# Fitting a nanobody to a helical face of a MarR regulator

A helical surface that mixes alanines with long, charged side chains poses two chemical problems at once. A binder must come close enough to cover the small nonpolar groups, yet it must also accommodate the charges around them. Such a site lies on this target, a MarR-family DNA-binding transcriptional regulator from Alphaproteobacteria.

Target sequence: MARFTDDYLLYLLAQASHRASAEFHARLAGQGVAVSTWRILATLYPDSPATIGELARSCLAKQPTMTRQVARLEAQGLVKRRMAEGDRRRVVVRLTEKGRNMAAGLAAQARAHEMRLLAGLGEEAAARLKETLRGLLSEKGGSA

Starting nanobody (VHH): EVQLVESGGGLVQAGGSLRLSCVASGITSSLDFAAWYRQPPGNERDWVATIEGDKLEYADSVKGRFTVSRDNAKNTLYLQMNSLEPEDTATYYCWDLYNDIWGQGTLVTVSS

Computed backbone of the complex, before any changes:
């Protein structure tokens, strides 16, 4: 008899995401790249400046933690804090040239990992899967 | 199994050109999703360029000087390097991103 979790969508999504993420995180570790570094760079790439608060939400981190992580990346020359265009009271985090080049290399690796993950589905099924997931994310509670 | 072999490295004067080759062999030998990286002496590997199907991306430091191309009939990825500078001195590596296979590298030395 099948267990409840064998067919429960939220369990399937959580397990699939966990396993796929773990594979990519192992690649990052082999390169000495922290997952938190990747998440921040990916959120800002290619040019999507964001406040500390926006980054914390996107990276599912608490704001004091995000503040420390951003400071570390700024010290490494990967990001910088600037006043937002049109609002001098709003400070955003933006990639430097060095940060953008690192993010581009990592993004290519992420795309290659995704291509392997989805290889058995074919292009049409993979596109439908993404469309279905976007639909779930936008419905009733949705911030996309 | 896919194996990658780089060649074409050597000593060249500043302002000169070199063309690197990366030959793939094995059961899955497509270089549709590949990258060039370089490792300067005493430093970490740096991203140089990515080819993903027909899409090409370059690091800012090499844009306009380096060109990636692919010959599918020969299962070969090329890196044409023009206007070489001493800062381009490095071991250059080819990486098949899809199969996660690195080549052994080829040394490029640019003298002033």
């Amino acid at each position: 008899m099948a267990r409840f979790t064998d067919d429960y969508l939220l369990y399937l999504l959580a397990q699939a995401s966990h396993r796929a993420s773990a594979e990519f995180h192992a690649r990052l570790a082999g390169q000495g790249v922290a997952v938190s570094t990747w998440r921040i760079l990916a959120t800002l790439y290619p040019d999507s400046p964001a406040t500390i608060g926006e980054l914390a939400r996107s990276c599912l981190a608490k704001q004091p933690t995000m503040t420390r992580q951003v400071a570390r990346l700024e010290a490494q020359g990967l990001v910088k804090r600037r006043m937002a265009e049109g609002d001098r009271r709003r400070v955003v985090v933006r990639l430097t040239e060095k940060g953008r080049n690192m993010a581009a290399g990592l993004a290519a690796q992420a795309r290659a990992h995704e291509m392997r993950l989805l290889a058995g589905l074919g292009e049409e099924a993979a596109a439908r899967l993404k469309e279905t997931l976007r639909g779930l994310l936008s419905e009733k509670g949705g911030s996309a | 199994e896919v194996q990658l072999v780089e060649s074409g490295g050597g000593l060249v004067q500043a302002g000169g050109s070199l063309r690197l080759s990366c030959v793939a062999s094995g059961i899955t030998s497509s270089l549709d999703f590949a990258a060039w990286y370089r490792q300067p002496p005493g430093n970490e590997r740096d991203w140089v360029a990515t080819i993903e199907g027909d899409k090409l991306e370059y690091a800012d430091s090499v844009k306009g000087r380096f060109t990636v191309s692919r010959d599918n009939a020969k299962n070969t990825l090329y890196l044409q390097m023009n206007s070489l500078e001493p800062e381009d001195t490095a071991t250059y590596y080819c990486w098949d991103l899809y199969n996660d296979i690195w080549g052994q590298g080829t040394l490029v030395t640019v003298s002033s």

Residues are numbered sequentially along each chain, not by an antibody convention. All structures and binding effects here were computed, and none has been tested by experiment.

In the starting model, binder Phe33 in CDR1 covered target Ala108, Arg111, Ala112 and Met115. The binder's CDR2 glutamates, Glu52 and Glu57, paired with target Arg111, while CDR3 lay along target Gln109, Met115 and Arg116. This design was the first baseline, the best so far, on which each variant was built and against which it was judged. Changes always refer to the binder.

## The charged rim and the nonpolar center

With A59G/D100R, computed binding went down sharply, and the model could not place the binder with confidence. Binder Ala59 in CDR2 had only grazed target Asn101, but binder Asp100 in CDR3 had formed a salt bridge with target Arg27. Replacing that attraction with like charges was a plausible cause, although glycine may also have loosened CDR2.

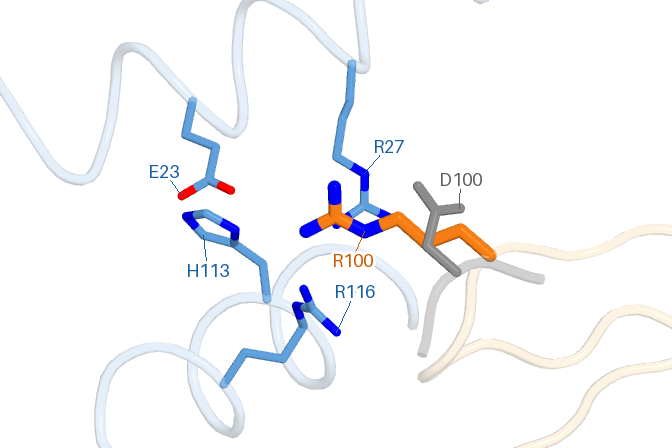
D100R is shown with target Glu23, Arg27, His113 and Arg116; in all close-ups the old side chain is gray, the new one orange and the target's residues blue. Dashes in these pictures mark polar contacts in a single prediction; only those that persist from model to model count as bonds in the text.

F33I/E57D increased predicted affinity and became the baseline. Binder Ile33 covered the same patch as phenylalanine, while the shorter Asp57 left target Arg111 for a salt bridge with target Arg100 and a hydrogen bond to target Tyr45. Nearby, the backbone of binder Tyr58 bonded to that Arg100, and binder Leu97 reached target Ala108. Binder Tyr37 lost its hydrogen bond to target Gln109, and binder Asp60 its salt bridge. The interface seemed to have resettled, and neither change could be credited alone.

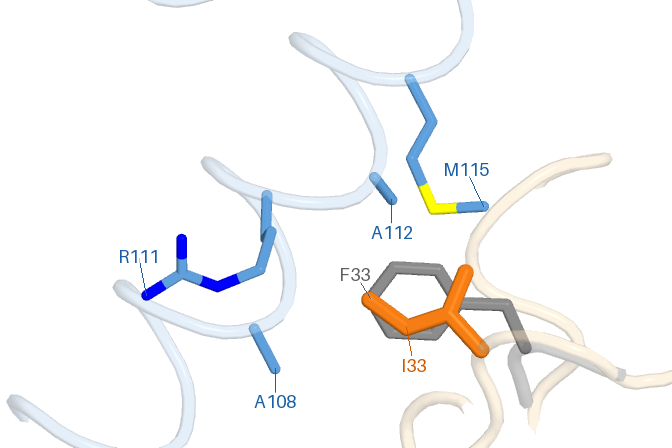
F33I is shown with target Ala108, Arg111, Ala112 and Met115.

## CDR3 and the neighboring loops

The calculation strongly disfavored D57I/Y98E and found no reliable binding arrangement. Isoleucine could not reproduce the polar bonds of binder Asp57. Glutamate might seem a good partner for target Arg116, but it lacked the ring that binder Tyr98 had laid against that residue and target Met115.

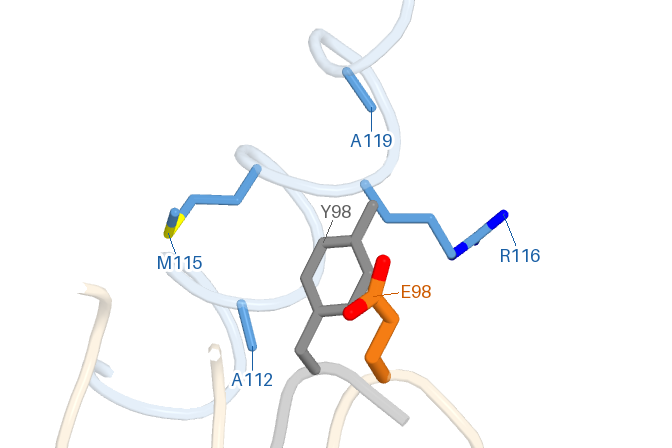
Y98E is shown with target Ala112, Met115, Arg116 and Ala119.

For E52G/L97R, the modelled interaction got much weaker, and the binder's position became uncertain. Glycine removed the salt bridge from binder Glu52 to target Arg111. Arginine brought a positive charge to where binder Leu97 had rested on target Ala108 and Gln109, probably an awkward place on an arginine-rich helix.

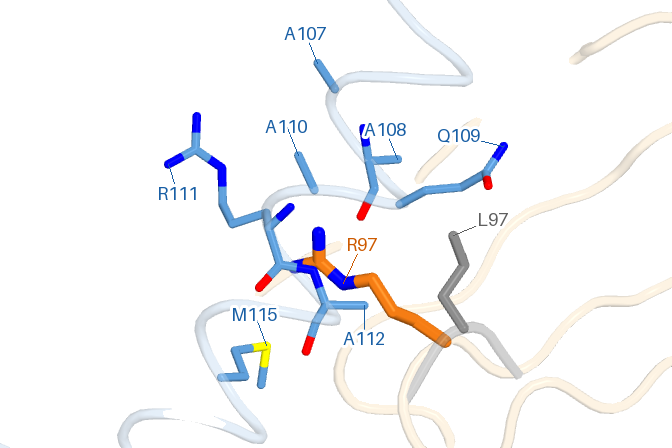
L97R is shown on the earlier design's pose, with target Ala107 through Ala112 and Met115.

Predicted affinity decreased steeply with I33F/Y98F. Both new side chains touched the same target residues as their predecessors, and binder Asp60 even gained bonds to target Arg100 and Asn101. The contacts therefore did not explain the decline, which may have reflected a subtler misfit or the missing tyrosine hydroxyl.

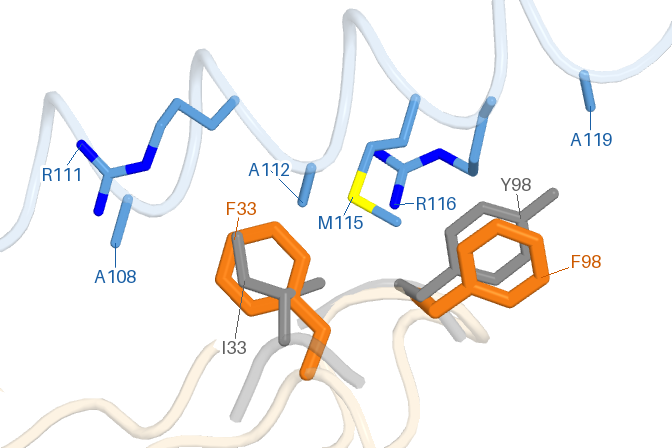
I33F/Y98F is shown with target Ala108, Arg111, Ala112, Met115, Arg116 and Ala119.

A59L/Y98D sent computed binding far down and yielded no dependable model of the complex. Binder Ala59 had sat just at the edge of target Arg100 and Asn101, where leucine may have been too bulky. The short, charged aspartate was also unlikely to cover target Met115 as binder Tyr98 had.

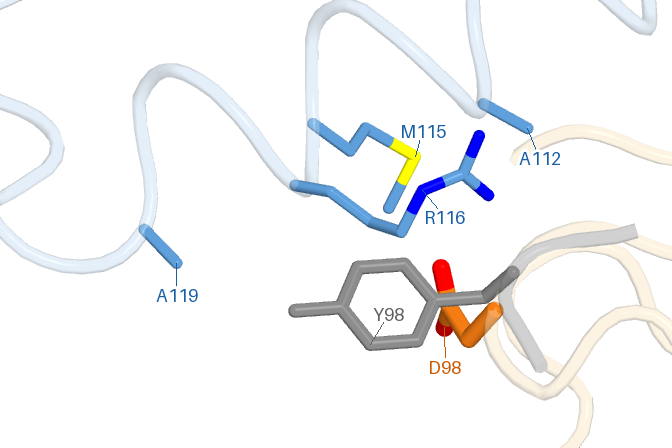
Y98D is shown on the earlier design's pose, with target Ala112, Met115, Arg116 and Ala119.

I33E/W95D was heavily disfavored by the calculation, with no settled placement on the target. Binder Ile33 had covered the central patch, and binder Trp95 in CDR3 had leaned on target Gln109. Carboxylates are costly to strip of water, so burying them here probably outweighed any attraction to nearby arginines.

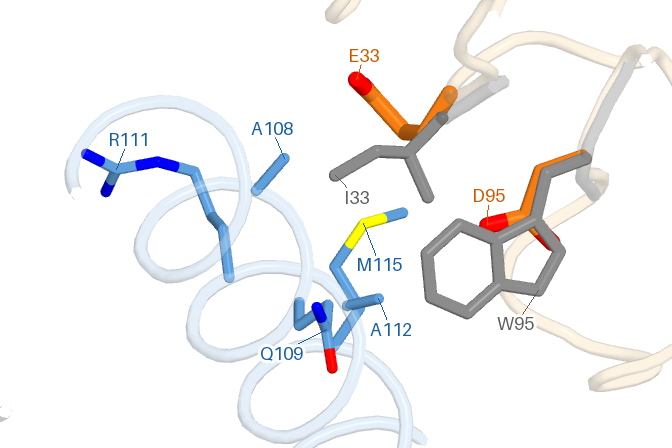
I33E/W95D is shown on the earlier design's pose, with target Ala108, Gln109, Arg111, Ala112 and Met115.

The modelled interaction also got far weaker with I33Q/L97V, again without a trustworthy docking position. Glutamine offered a polar amide to a largely nonpolar patch. Valine kept the character of binder Leu97 but may have been too short to reach target Ala108 and Gln109.

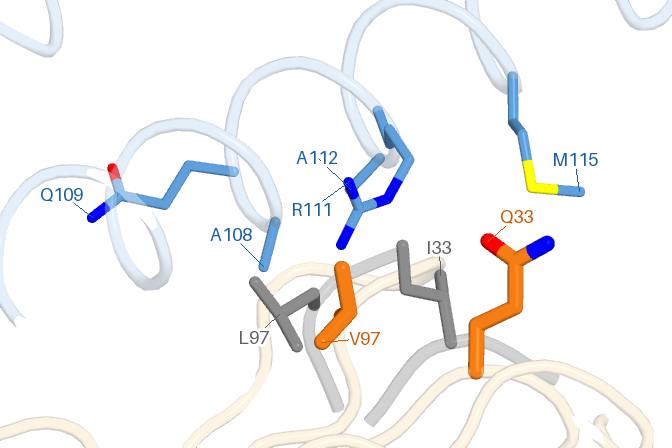
I33Q/L97V is shown with target Ala108, Gln109, Arg111, Ala112 and Met115.

## CDR2 beside the target's arginines

E52W/D57G produced a large decrease in predicted affinity and left the binding mode unresolved. The pair removed both CDR2 carboxylates, that of binder Glu52 at target Arg111 and that of binder Asp57 at target Tyr45 and Arg100. This variant alone could not show which loss mattered.

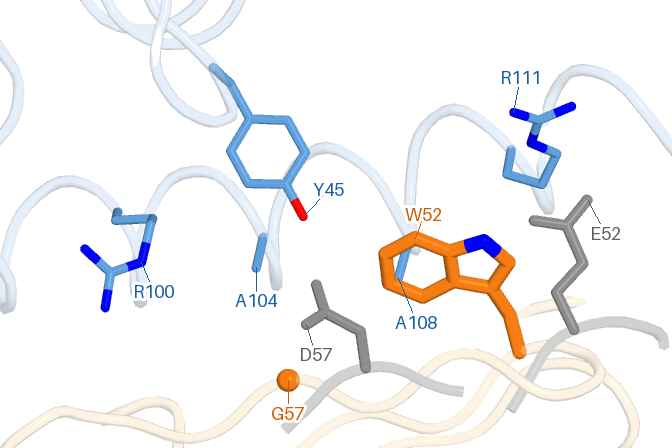
E52W/D57G is shown with target Tyr45, Arg100, Ala104, Ala108 and Arg111.

With D32K/E52W, computed binding went up, and this variant became the baseline. Binder Trp52 gave up the salt bridge but lay against both target Arg111 and Met115, plausibly because a broad indole suits arginine and methionine alike. In CDR1, binder Asp32 had brushed target Met115, whereas Lys32 made no lasting contact, though it could have contributed indirectly. Since tryptophan was accommodated here, the preceding decline probably involved D57G.

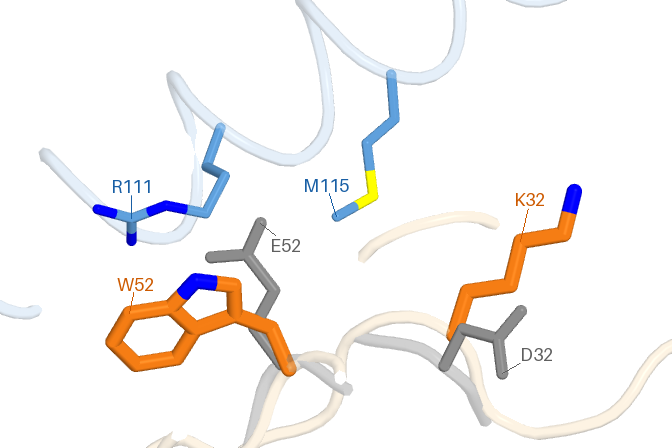
D32K/E52W is shown with target Arg111 and Met115.

W52F/Y98L decreased predicted affinity. Binder Phe52 kept tryptophan's partners with a smaller ring. Binder Leu98 retained its backbone hydrogen bond to target Arg116 but no longer packed against it, and binder Ile33 slipped off target Ala108. Together these suggested thinner coverage of the helix.

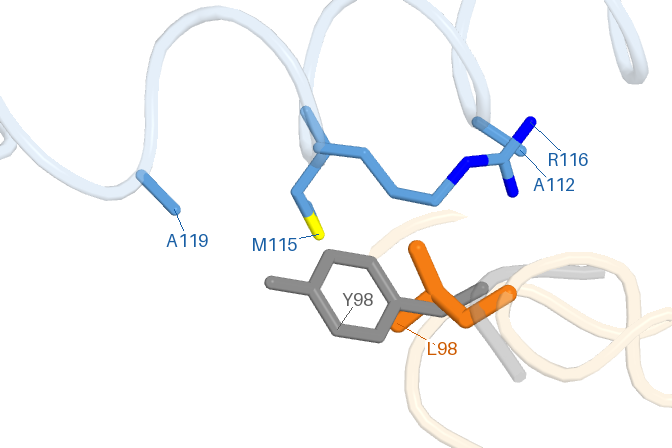
Y98L is shown with target Ala112, Met115, Arg116 and Ala119.

## CDR1 over the alanine patch

The calculation disfavored I33V/Y98F. Binder Val33, one carbon smaller than isoleucine, still met target Ala112 and Met115 but lost Ala108 and Arg111. Framework Trp47 of the binder also lost target Gly105, while binder Lys32 gained Met115. Binder Phe98 kept tyrosine's contacts, so reduced reach at position 33 was the more visible explanation, although it was not isolated.

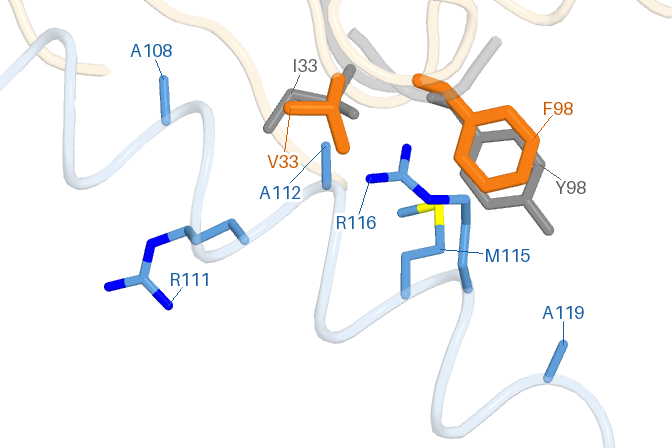
I33V/Y98F is shown with target Ala108, Arg111, Ala112, Met115, Arg116 and Ala119.

Computed binding went down a long way with I33P/Y58L. Binder Pro33 only skimmed target Ala112 and Met115, and binder Leu58 in CDR2 lacked the backbone hydrogen bond that Tyr58 had made to target Arg100. Binder Trp52 reached target Ala112, but apparently could not compensate. Proline's constrained backbone may also have distorted CDR1.

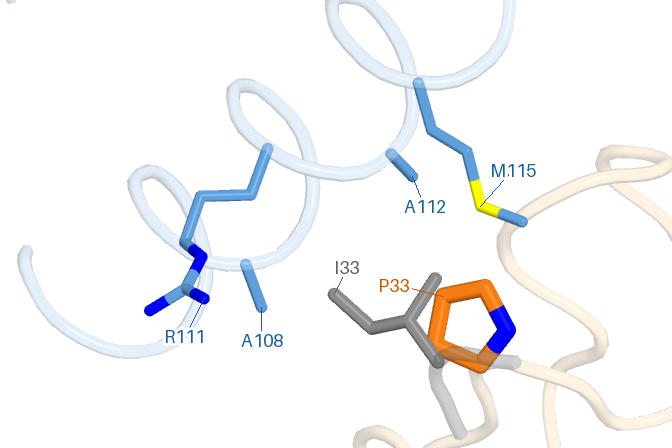
I33P is shown with target Ala108, Arg111, Ala112 and Met115.

## The flanks of the central patch

The modelled interaction got stronger with L56T/D57E, which became the baseline. Neither leucine nor threonine at binder position 56 in CDR2 held a steady target contact. Binder Glu57 kept the hydrogen bond to target Tyr45 and moved its salt bridge back to target Arg111, while an unfavorable approach of binder Lys63 to target Arg100 disappeared. The longer acid may have suited this background because Trp52 had left Arg111 without its carboxylate partner, though a contribution from threonine could not be excluded.

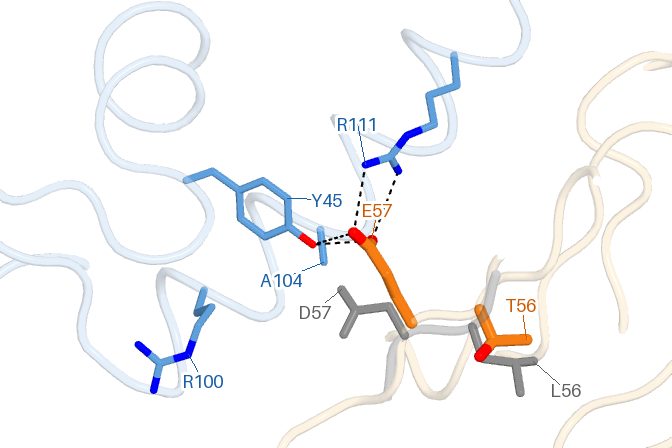
L56T/D57E is shown with target Tyr45, Arg100, Ala104 and Arg111.

W52Q/Y98R decreased predicted affinity greatly. Binder Gln52 hydrogen-bonded to target Arg111 but gave up tryptophan's packing there and on Met115. Binder Arg98 kept target Met115 and the backbone bond to target Arg116, yet lost its packing on that like-charged residue. A new backbone bond from binder Asp60 to target Asn101 apparently did not offset the lost aromatic surfaces.

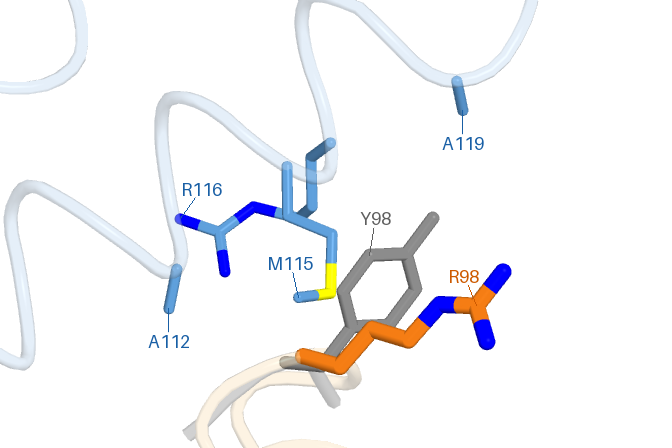
Y98R is shown with target Ala112, Met115, Arg116 and Ala119.

## The assembled interface

The best design overall was the L56T/D57E variant, which differed from the start by D32K/F33I/E52W/L56T, position 57 having returned to glutamate. Its predicted affinity was far higher than the starting design's, and its interface was modelled with confidence.

Final sequence: EVQLVESGGGLVQAGGSLRLSCVASGITSSLKIAAWYRQPPGNERDWVATIWGDKTEYADSVKGRFTVSRDNAKNTLYLQMNSLEPEDTATYYCWDLYNDIWGQGTLVTVSS

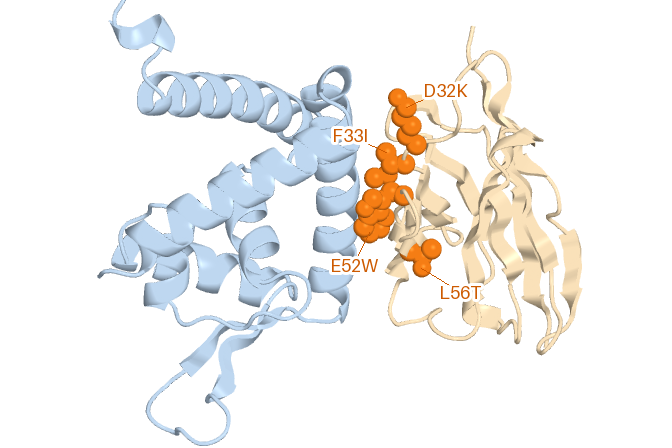
The whole final complex is shown with the target pale blue, the binder pale orange and the side chains that differ from the start as orange spheres.

For this target, the predictions favor close nonpolar coverage of the stretch from Ala108 to Arg116. In the binder, that means isoleucine at position 33, tryptophan at 52 against target Arg111 and Met115, and tyrosine at 98 against target Met115 and Arg116. Binder Trp95 and Leu97 cover target Gln109, while Trp47 and Thr50 extend the contact along the helix. Around this center, the models favor acids with defined partners: binder Glu57 with target Tyr45 and Arg111, binder Asp60 with target Arg100, and binder Asp100 with target Arg27.

The calculations argue against polar, smaller or proline replacements for binder Ile33, against charges at 95, 97 or 98, and against removing the acid at 57 or reversing the charge at 100. Every variant that replaced Tyr98 was disfavored, even with phenylalanine. Because all changes came in pairs, these preferences remain inferences about individual positions, and a side chain is best judged together with its neighbors.